Engineer: This site on ornithine carbamoyltransferase from Rhizobiaceae mixes greasy helix and strand surfaces with loops bearing charges and backbone polar groups. How does a 63-residue minibinder cover the first while satisfying the second?

The target sequence is MVLAFLGDGRDNVAMSLALGAAKVGIDFRLISPTALWPDQAFVDHVKSEAWKSGGKFALMEHVGSGVLGADFVYTDVWLSMGESESAWAERIGLLSPFRVTAQVIEATENPYAKFMHCLPAFHDTETEVGARIAKEYGIDCMEVTDEVFESHASIVFDQAENRMHTIKALLVATIGG

The starting binder is MSKKEVKIEGFIIVLLAAAYTKDEETISKLFSAFAELKERVKSGEDPDDAFEEFEKKIDEIVN

The two are predicted to dock like this:
Amino acid sequence: MVLAFLGDGRDNVAMSLALGAAKVGIDFRLISPTALWPDQAFVDHVKSEAWKSGGKFALMEHVGSGVLGADFVYTDVWLSMGESESAWAERIGLLSPFRVTAQVIEATENPYAKFMHCLPAFHDTETEVGARIAKEYGIDCMEVTDEVFESHASIVFDQAENRMHTIKALLVATIGG
Amino acid sequence: MSKKEVKIEGFIIVLLAAAYTKDEETISKLFSAFAELKERVKSGEDPDDAFEEFEKKIDEIVN
Repeated sequence: MVLAFLGDGRDNVAMSLALGAAKVGIDFRLISPTALWPDQAFVDHVKSEAWKSGGKFALMEHVGSGVLGADFVYTDVWLSMGESESAWAERIGLLSPFRVTAQVIEATENPYAKFMHCLPAFHDTETEVGARIAKEYGIDCMEVTDEVFESHASIVFDQAENRMHTIKALLVATIGG
Repeated sequence: MSKKEVKIEGFIIVLLAAAYTKDEETISKLFSAFAELKERVKSGEDPDDAFEEFEKKIDEIVN
């Protein structure tokens, strides 16, 4: 199985997924601008774990070739509430080429590719910040287009058809709250 | 469930739980539970029984 993460290579979720995938023999691709790659000590650690398990870890800059053959395309929010607004413009500029679009999903060349997003408790505060960023920077989406987020490739809302009770309960609490 | 389905469905559950929790230690525990699931099935345990135990473990980790 191939898991491709697009976005900030220093995102805590991205780094945790990279290490977890390496421990279980998954091929993990971190597709990120070089300015946002994790430090070499972390990279060496993940590669060591991947070698032990039979997995792979790759750092990549090119989105199209990076997602080729991926089974899962994963992303997370670009901005945290703790960052200054002056950092937002630079991060949006660096990360815009790594937005998950329909073209990215097509570039997997896998009709069964699934899109996943790290779902925070996305309530009023982050939604209002997202709307402000859209107005301020003249953009209508951030890490993923609405087309992909609402598509059949997206499994962020597929919990009602999933047999796992725990994940269904967690998603209801997150979305509702 | 087939052995292949267990691997795919188990990995989907881990990724969804990771998306909810965001905690590095919790994510590590989720992947460890997945590794145990794979090993039980590889060793010949009934895939449905192994998957049921995996689901219980995930619930304990995220609650």

Analyst: Substitutions probe that, each step building on the running best. All structures and binding effects here are computed, not measured.

Engineer: The first step combines I13M, F31M and E55Q. Binder Ile13 touches target Met164 and Ile167, Phe31 covers target Leu17, Gly20, Ala21 and Val24, and Glu55 meets target Met164. Would this variant bind less well than the start?

Analyst: Yes, less well, by prediction. No reliable pose emerges, and the blame cannot be assigned to one substitution.

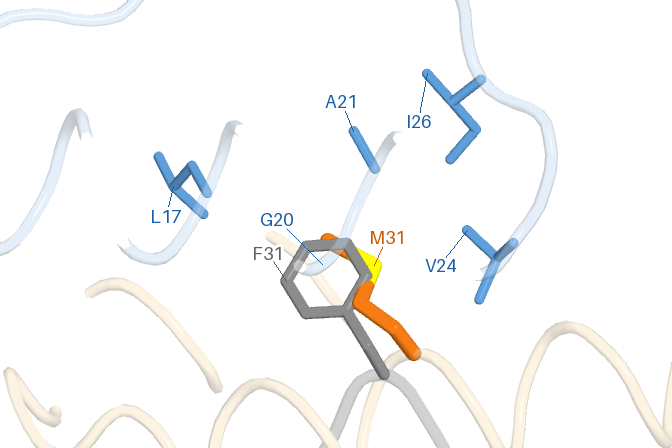
F31M is shown by target Leu17, Gly20, Ala21, Val24 and Ile26, with the old side chain gray, the new one orange and target residues blue. Only one of the repeated predictions is pictured each time, with dashes for its possible hydrogen bonds; a bond that most other predictions lack is treated as absent in the text.

Engineer: F31L alone replaces that ring over target Gly20 and Ala21. Is the variant tighter or looser?

Analyst: Much looser in the prediction, with no dependable placement. Those small target residues probably leave a shallow surface that a flat ring covers better than leucine.

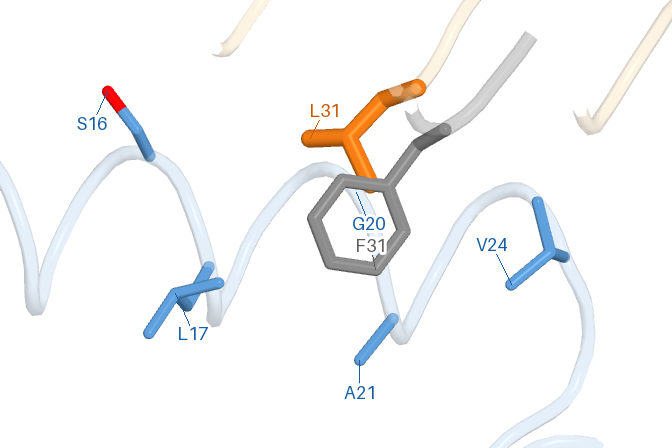
F31L is shown with target Ser16, Leu17, Gly20, Ala21 and Val24.

Engineer: Binder Ile27 rests on target Ser16. Which way does affinity move with I27L?

Analyst: Downward, as modelled, so the start remains the running best. The pose is uncertain, though moving the side chain's branch may spoil the fit.

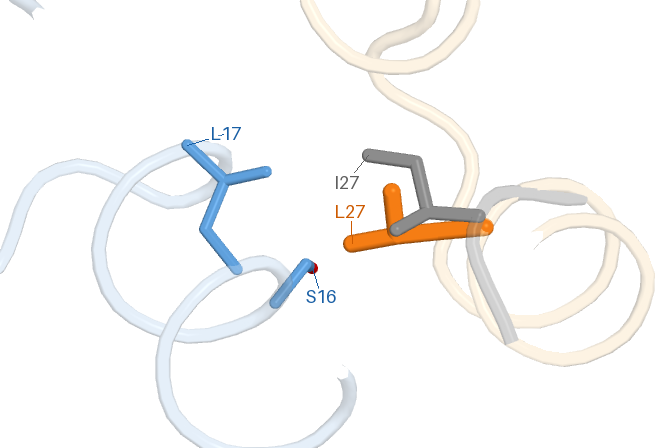
I27L is laid onto the earlier design's pose, beside target Ser16 and Leu17.

Engineer: Next come Y20I, K22R and K38Q. Binder Tyr20 touches target Leu170, Lys22 meets target Val13 and Cys118 and pairs with Asp76, and Lys38 hydrogen-bonds to the target's Val24 backbone. Would binding suffer?

Analyst: No, predicted binding is far better, and all three carry forward. Arg22 keeps lysine's contacts and adds a hydrogen bond to the target's Leu119 backbone, while Ile20 and Gln38 have no steady partners. Binder Ile27 gains target Val13, and Ile13 eases off target Ile167. Arginine's additional donors may help, but its contribution is not isolated.

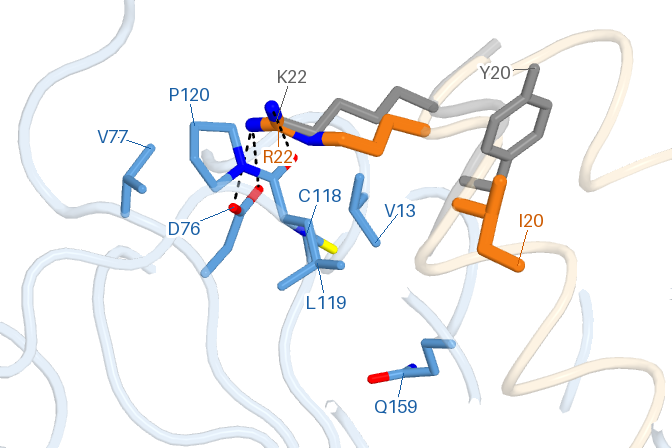
K22R and Y20I are shown with target residues including Val13, Asp76, Cys118 and Leu119.

Engineer: Binder Glu55 now has no consistent contact. Is E55K tighter or looser than the running best?

Analyst: Neither; computed affinity is about equal, and Glu55 stays. The pose shifts, with Lys55 against target Leu171 and Ile175 and extra packing from binder Ile13 and Leu16. The new arrangement seems no better than the old.

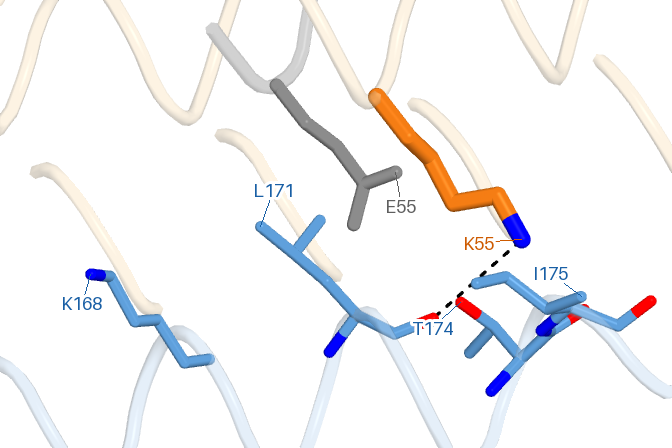
E55K is shown with target Lys168, Leu171, Thr174 and Ile175.

Engineer: F31I replaces the binder ring spanning target Leu17 to Val24. Where does affinity go?

Analyst: Sharply downward in the prediction, without a trustworthy pose. Isoleucine is hydrophobic too, so shape probably matters here.

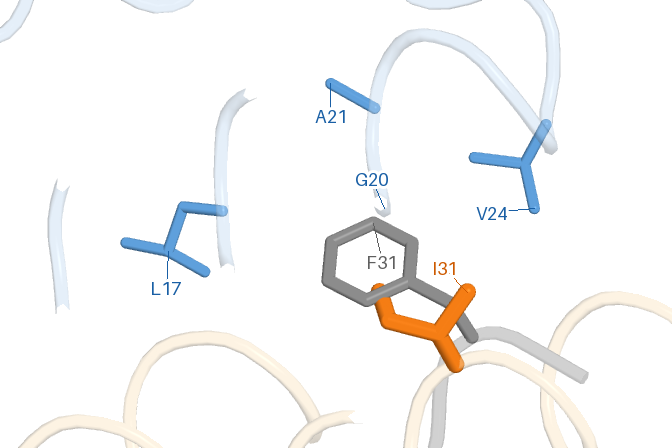
F31I is shown with target Leu17, Gly20, Ala21 and Val24.

Engineer: Binder Ile12, in the first helix, leans on target Phe72. Would I12M bind less well?

Analyst: No, about as well by prediction, and it is not kept. Met12 holds Phe72 and reaches target Lys114 and Gln159, while binder Glu9 pairs with target Arg163. Either side chain may supply enough hydrophobic cover.

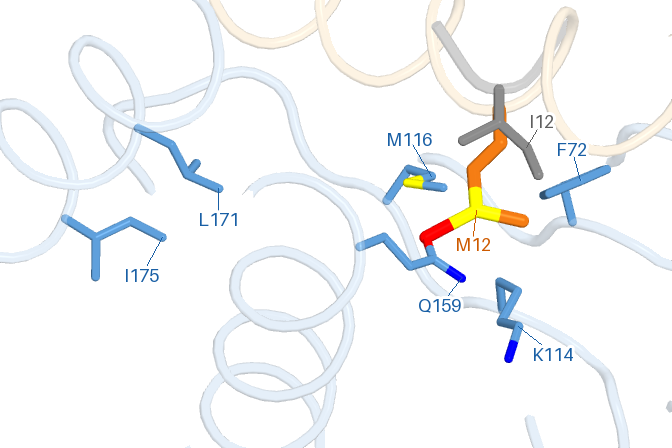
I12M is shown with target residues including Phe72, Lys114 and Gln159.

Engineer: Binder Ile13 only grazes target Ile167. Is I13F tighter or looser?

Analyst: Far looser, as computed. Phe13 lies against target Ile167 and Leu171, but binder Lys7 leaves target Met1, and binder Leu15 loses its backbone hydrogen bond to target Tyr74. The bulk may unseat the first helix despite contacts gained elsewhere.

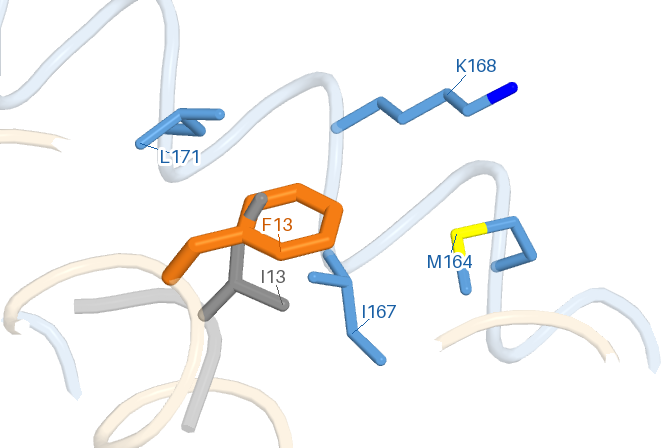
I13F is shown with target Met164, Ile167, Lys168 and Leu171.

Engineer: Besides making that hydrogen bond, binder Leu15 nestles among target strand residues Leu3, Phe72, Tyr74 and Met116. Which way does L15F move affinity?

Analyst: Steeply downward, by prediction. No convincing pose appears; the ring is plausibly too large for the pocket.

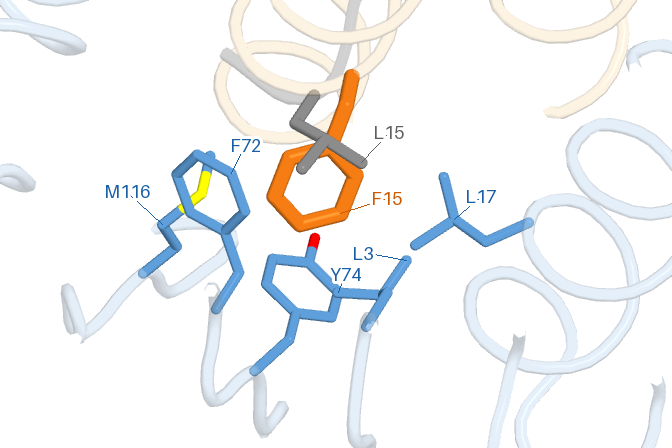
L15F is shown with target Leu3, Leu17, Phe72, Tyr74 and Met116.

Engineer: Binder Ile8 just brushes target Met1. Would I8R bind less well?

Analyst: No, it is predicted to bind better, and it joins the running best. Arg8 lies along target Met1, forms a salt bridge with Asp71 and hydrogen-bonds to the Tyr112 backbone. A long chain with a polar tip seems to suit this edge, despite the like charge of target Lys114 nearby.

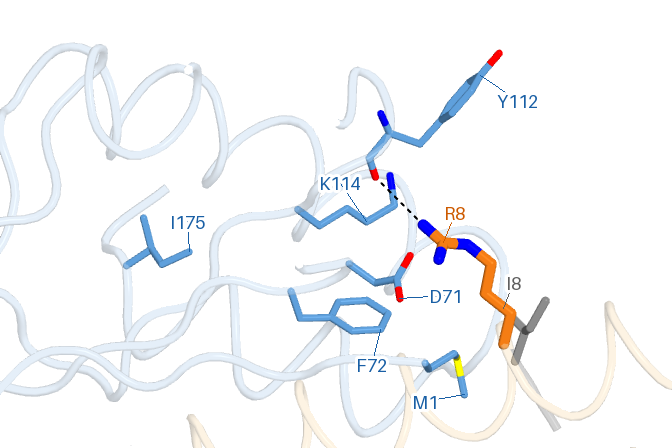
I8R is shown with target residues including Met1, Asp71, Tyr112 and Lys114.

Engineer: Binder Glu24 skims target Ser16. Is E24P tighter or looser?

Analyst: Neither, as modelled, so Glu24 stays. Pro24 lightly meets target Asn12 and Ser16, and is probably tolerated because it sits early in its helix. Binder Arg8 loses both polar links, which suggests they are not essential.

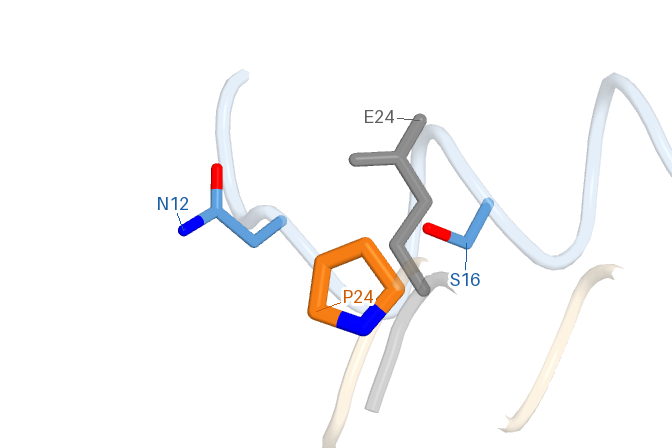
E24P is shown with target Asn12 and Ser16.

Engineer: L15V shortens the binder leucine amid target Leu3, Phe72, Tyr74 and Met116. Where does affinity move?

Analyst: Far downward in the prediction. Of those four, valine reaches only Tyr74 and Met116. The pose shifts and binder Arg8 loses its polar links. Valine probably underfills the pocket.

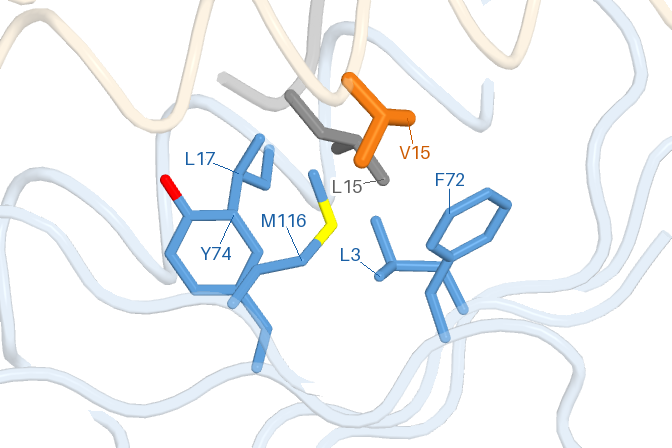
L15V is shown with target Leu3, Leu17, Phe72, Tyr74 and Met116.

Engineer: Now take R8M, I12P and I13T together. Binder Arg8 engages target Met1, Asp71 and Tyr112; Ile12 currently touches target Phe72, Lys114, Met116 and Gln159; Ile13 meets target Met164. Would this bind less well?

Analyst: Yes, far less well, by prediction. Met8 keeps only target Met1, Pro12 only target Phe72, and Thr13 has no stable contact. Proline may distort the helix, but the three effects cannot be separated.

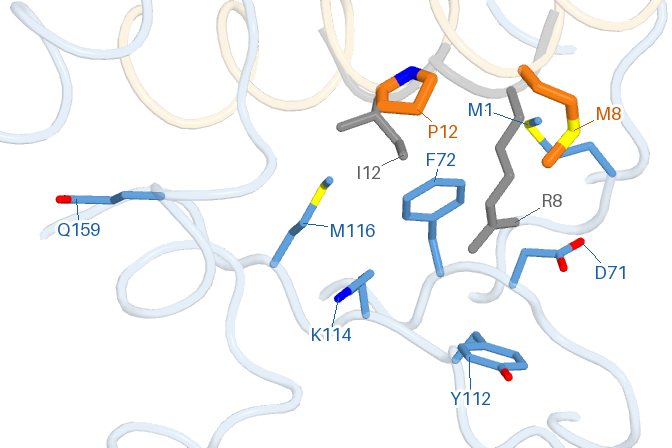
I12P and R8M are shown with target residues including Met1, Asp71, Phe72 and Tyr112.

Engineer: L15E puts glutamate where the binder leucine meets target Leu3, Phe72, Tyr74 and Met116. Tighter or looser?

Analyst: Much looser, as computed, with no settled pose. Burying a carboxylate in that greasy pocket likely costs too much lost hydration.

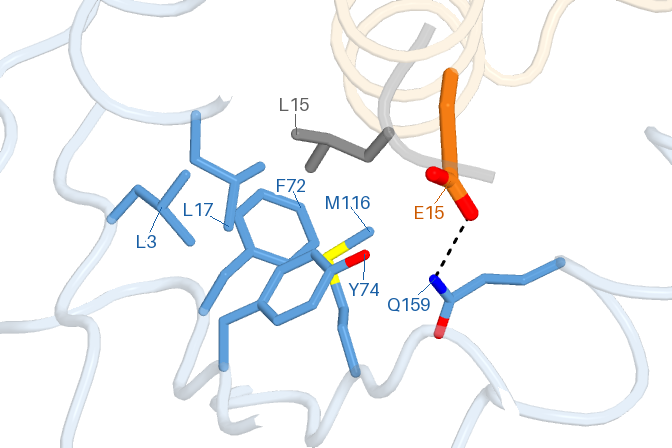
L15E is shown with target residues including Leu3, Phe72, Tyr74 and Met116.

Engineer: F31Y adds a hydroxyl to the binder ring on target Leu17, Gly20, Ala21 and Val24. Which way does affinity go?

Analyst: Predicted affinity falls a long way, and the placement is unreliable. The hydroxyl may find neither room nor a partner.

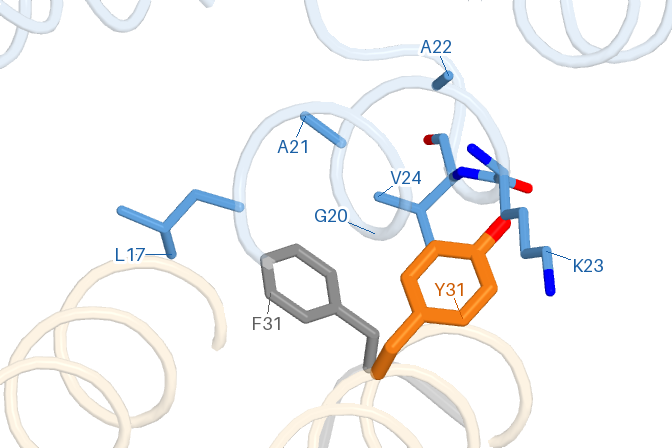
F31Y is laid onto the earlier design's pose, by target residues including Leu17, Gly20, Ala21 and Val24.

Engineer: Binder Phe11 sits among target Met1, Leu3, Ile26 and Phe72. Would F11H bind less well?

Analyst: Yes, modelled binding is weaker. In a shifted pose, His11 hydrogen-bonds to the target's Val24 backbone but leaves Leu3 and Phe72. The smaller, more polar ring probably covers this cluster poorly.

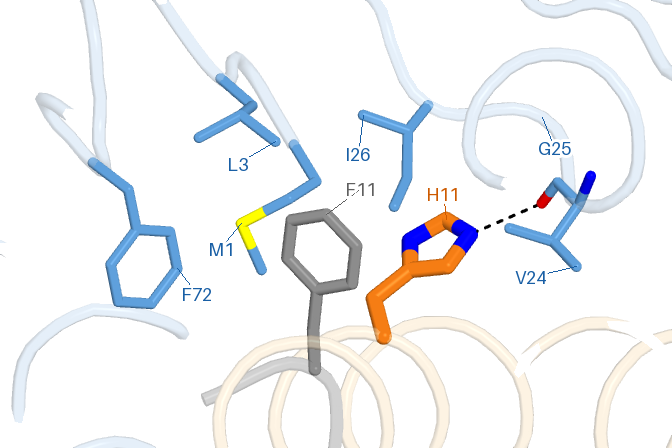
F11H is shown with target Met1, Leu3, Val24, Gly25, Ile26 and Phe72.

Engineer: Binder Leu16 touches target Met116 and Val156. Is L16Q tighter or looser than the running best?

Analyst: Tighter, by prediction, and it is kept. Gln16 contacts target Met116 and Leu171 and hydrogen-bonds to the backbones of Ile155 and Asp158. Satisfying that loop apparently outweighs losing the binder's Arg8 salt bridge and some other packing against target Met116.

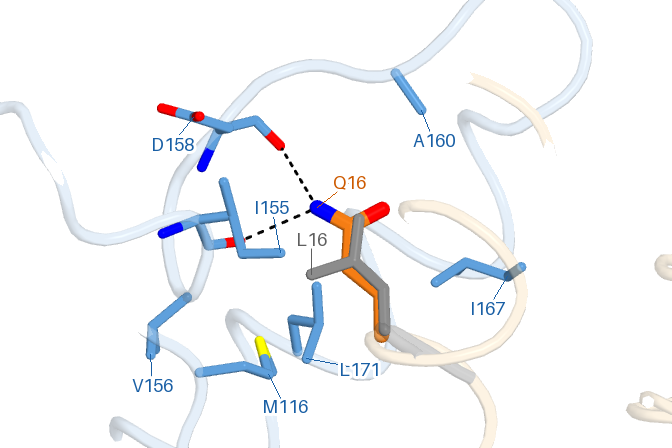
L16Q is shown with target residues including Met116, Ile155, Asp158 and Leu171.

Engineer: Which design is best overall?

Analyst: The one carrying I8R, L16Q, Y20I, K22R and K38Q. It is predicted to bind far better than the start, with a confidently modelled interface.

Its sequence is MSKKEVKREGFIIVLQAAAITRDEETISKLFSAFAELQERVKSGEDPDDAFEEFEKKIDEIVN

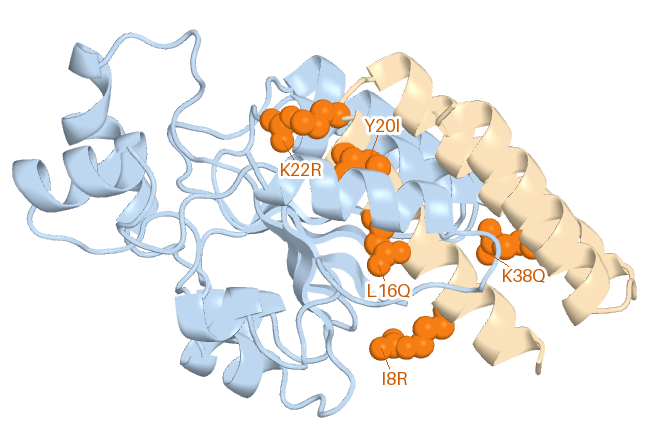
The whole final complex is shown with the target pale blue, the binder pale orange and side chains that differ from the start as orange spheres.

Engineer: What does this target want from a binder?

Analyst: The predictions favor closely fitted hydrophobic anchors: binder Phe11 and Leu15 against the target's Leu3 and Phe72 region, and binder Phe31 over target Gly20 and Ala21. Every replacement tried at these positions lowers predicted binding. Isoleucine is also favored at binder positions 13 and 27, while position 12 accepts methionine, and 24 and 55 tolerate the single substitutions tried.

Around the anchors, they favor polar side chains that reach target loops: binder Arg8 by the Tyr112 backbone, Gln16 by the Ile155 and Asp158 backbones, and possibly Arg22 by Asp76, though it appears only together with Ile20 and Gln38. They argue against resizing the anchors or making them polar, against a bulky ring at position 13 and, less certainly, against proline inside the first helix.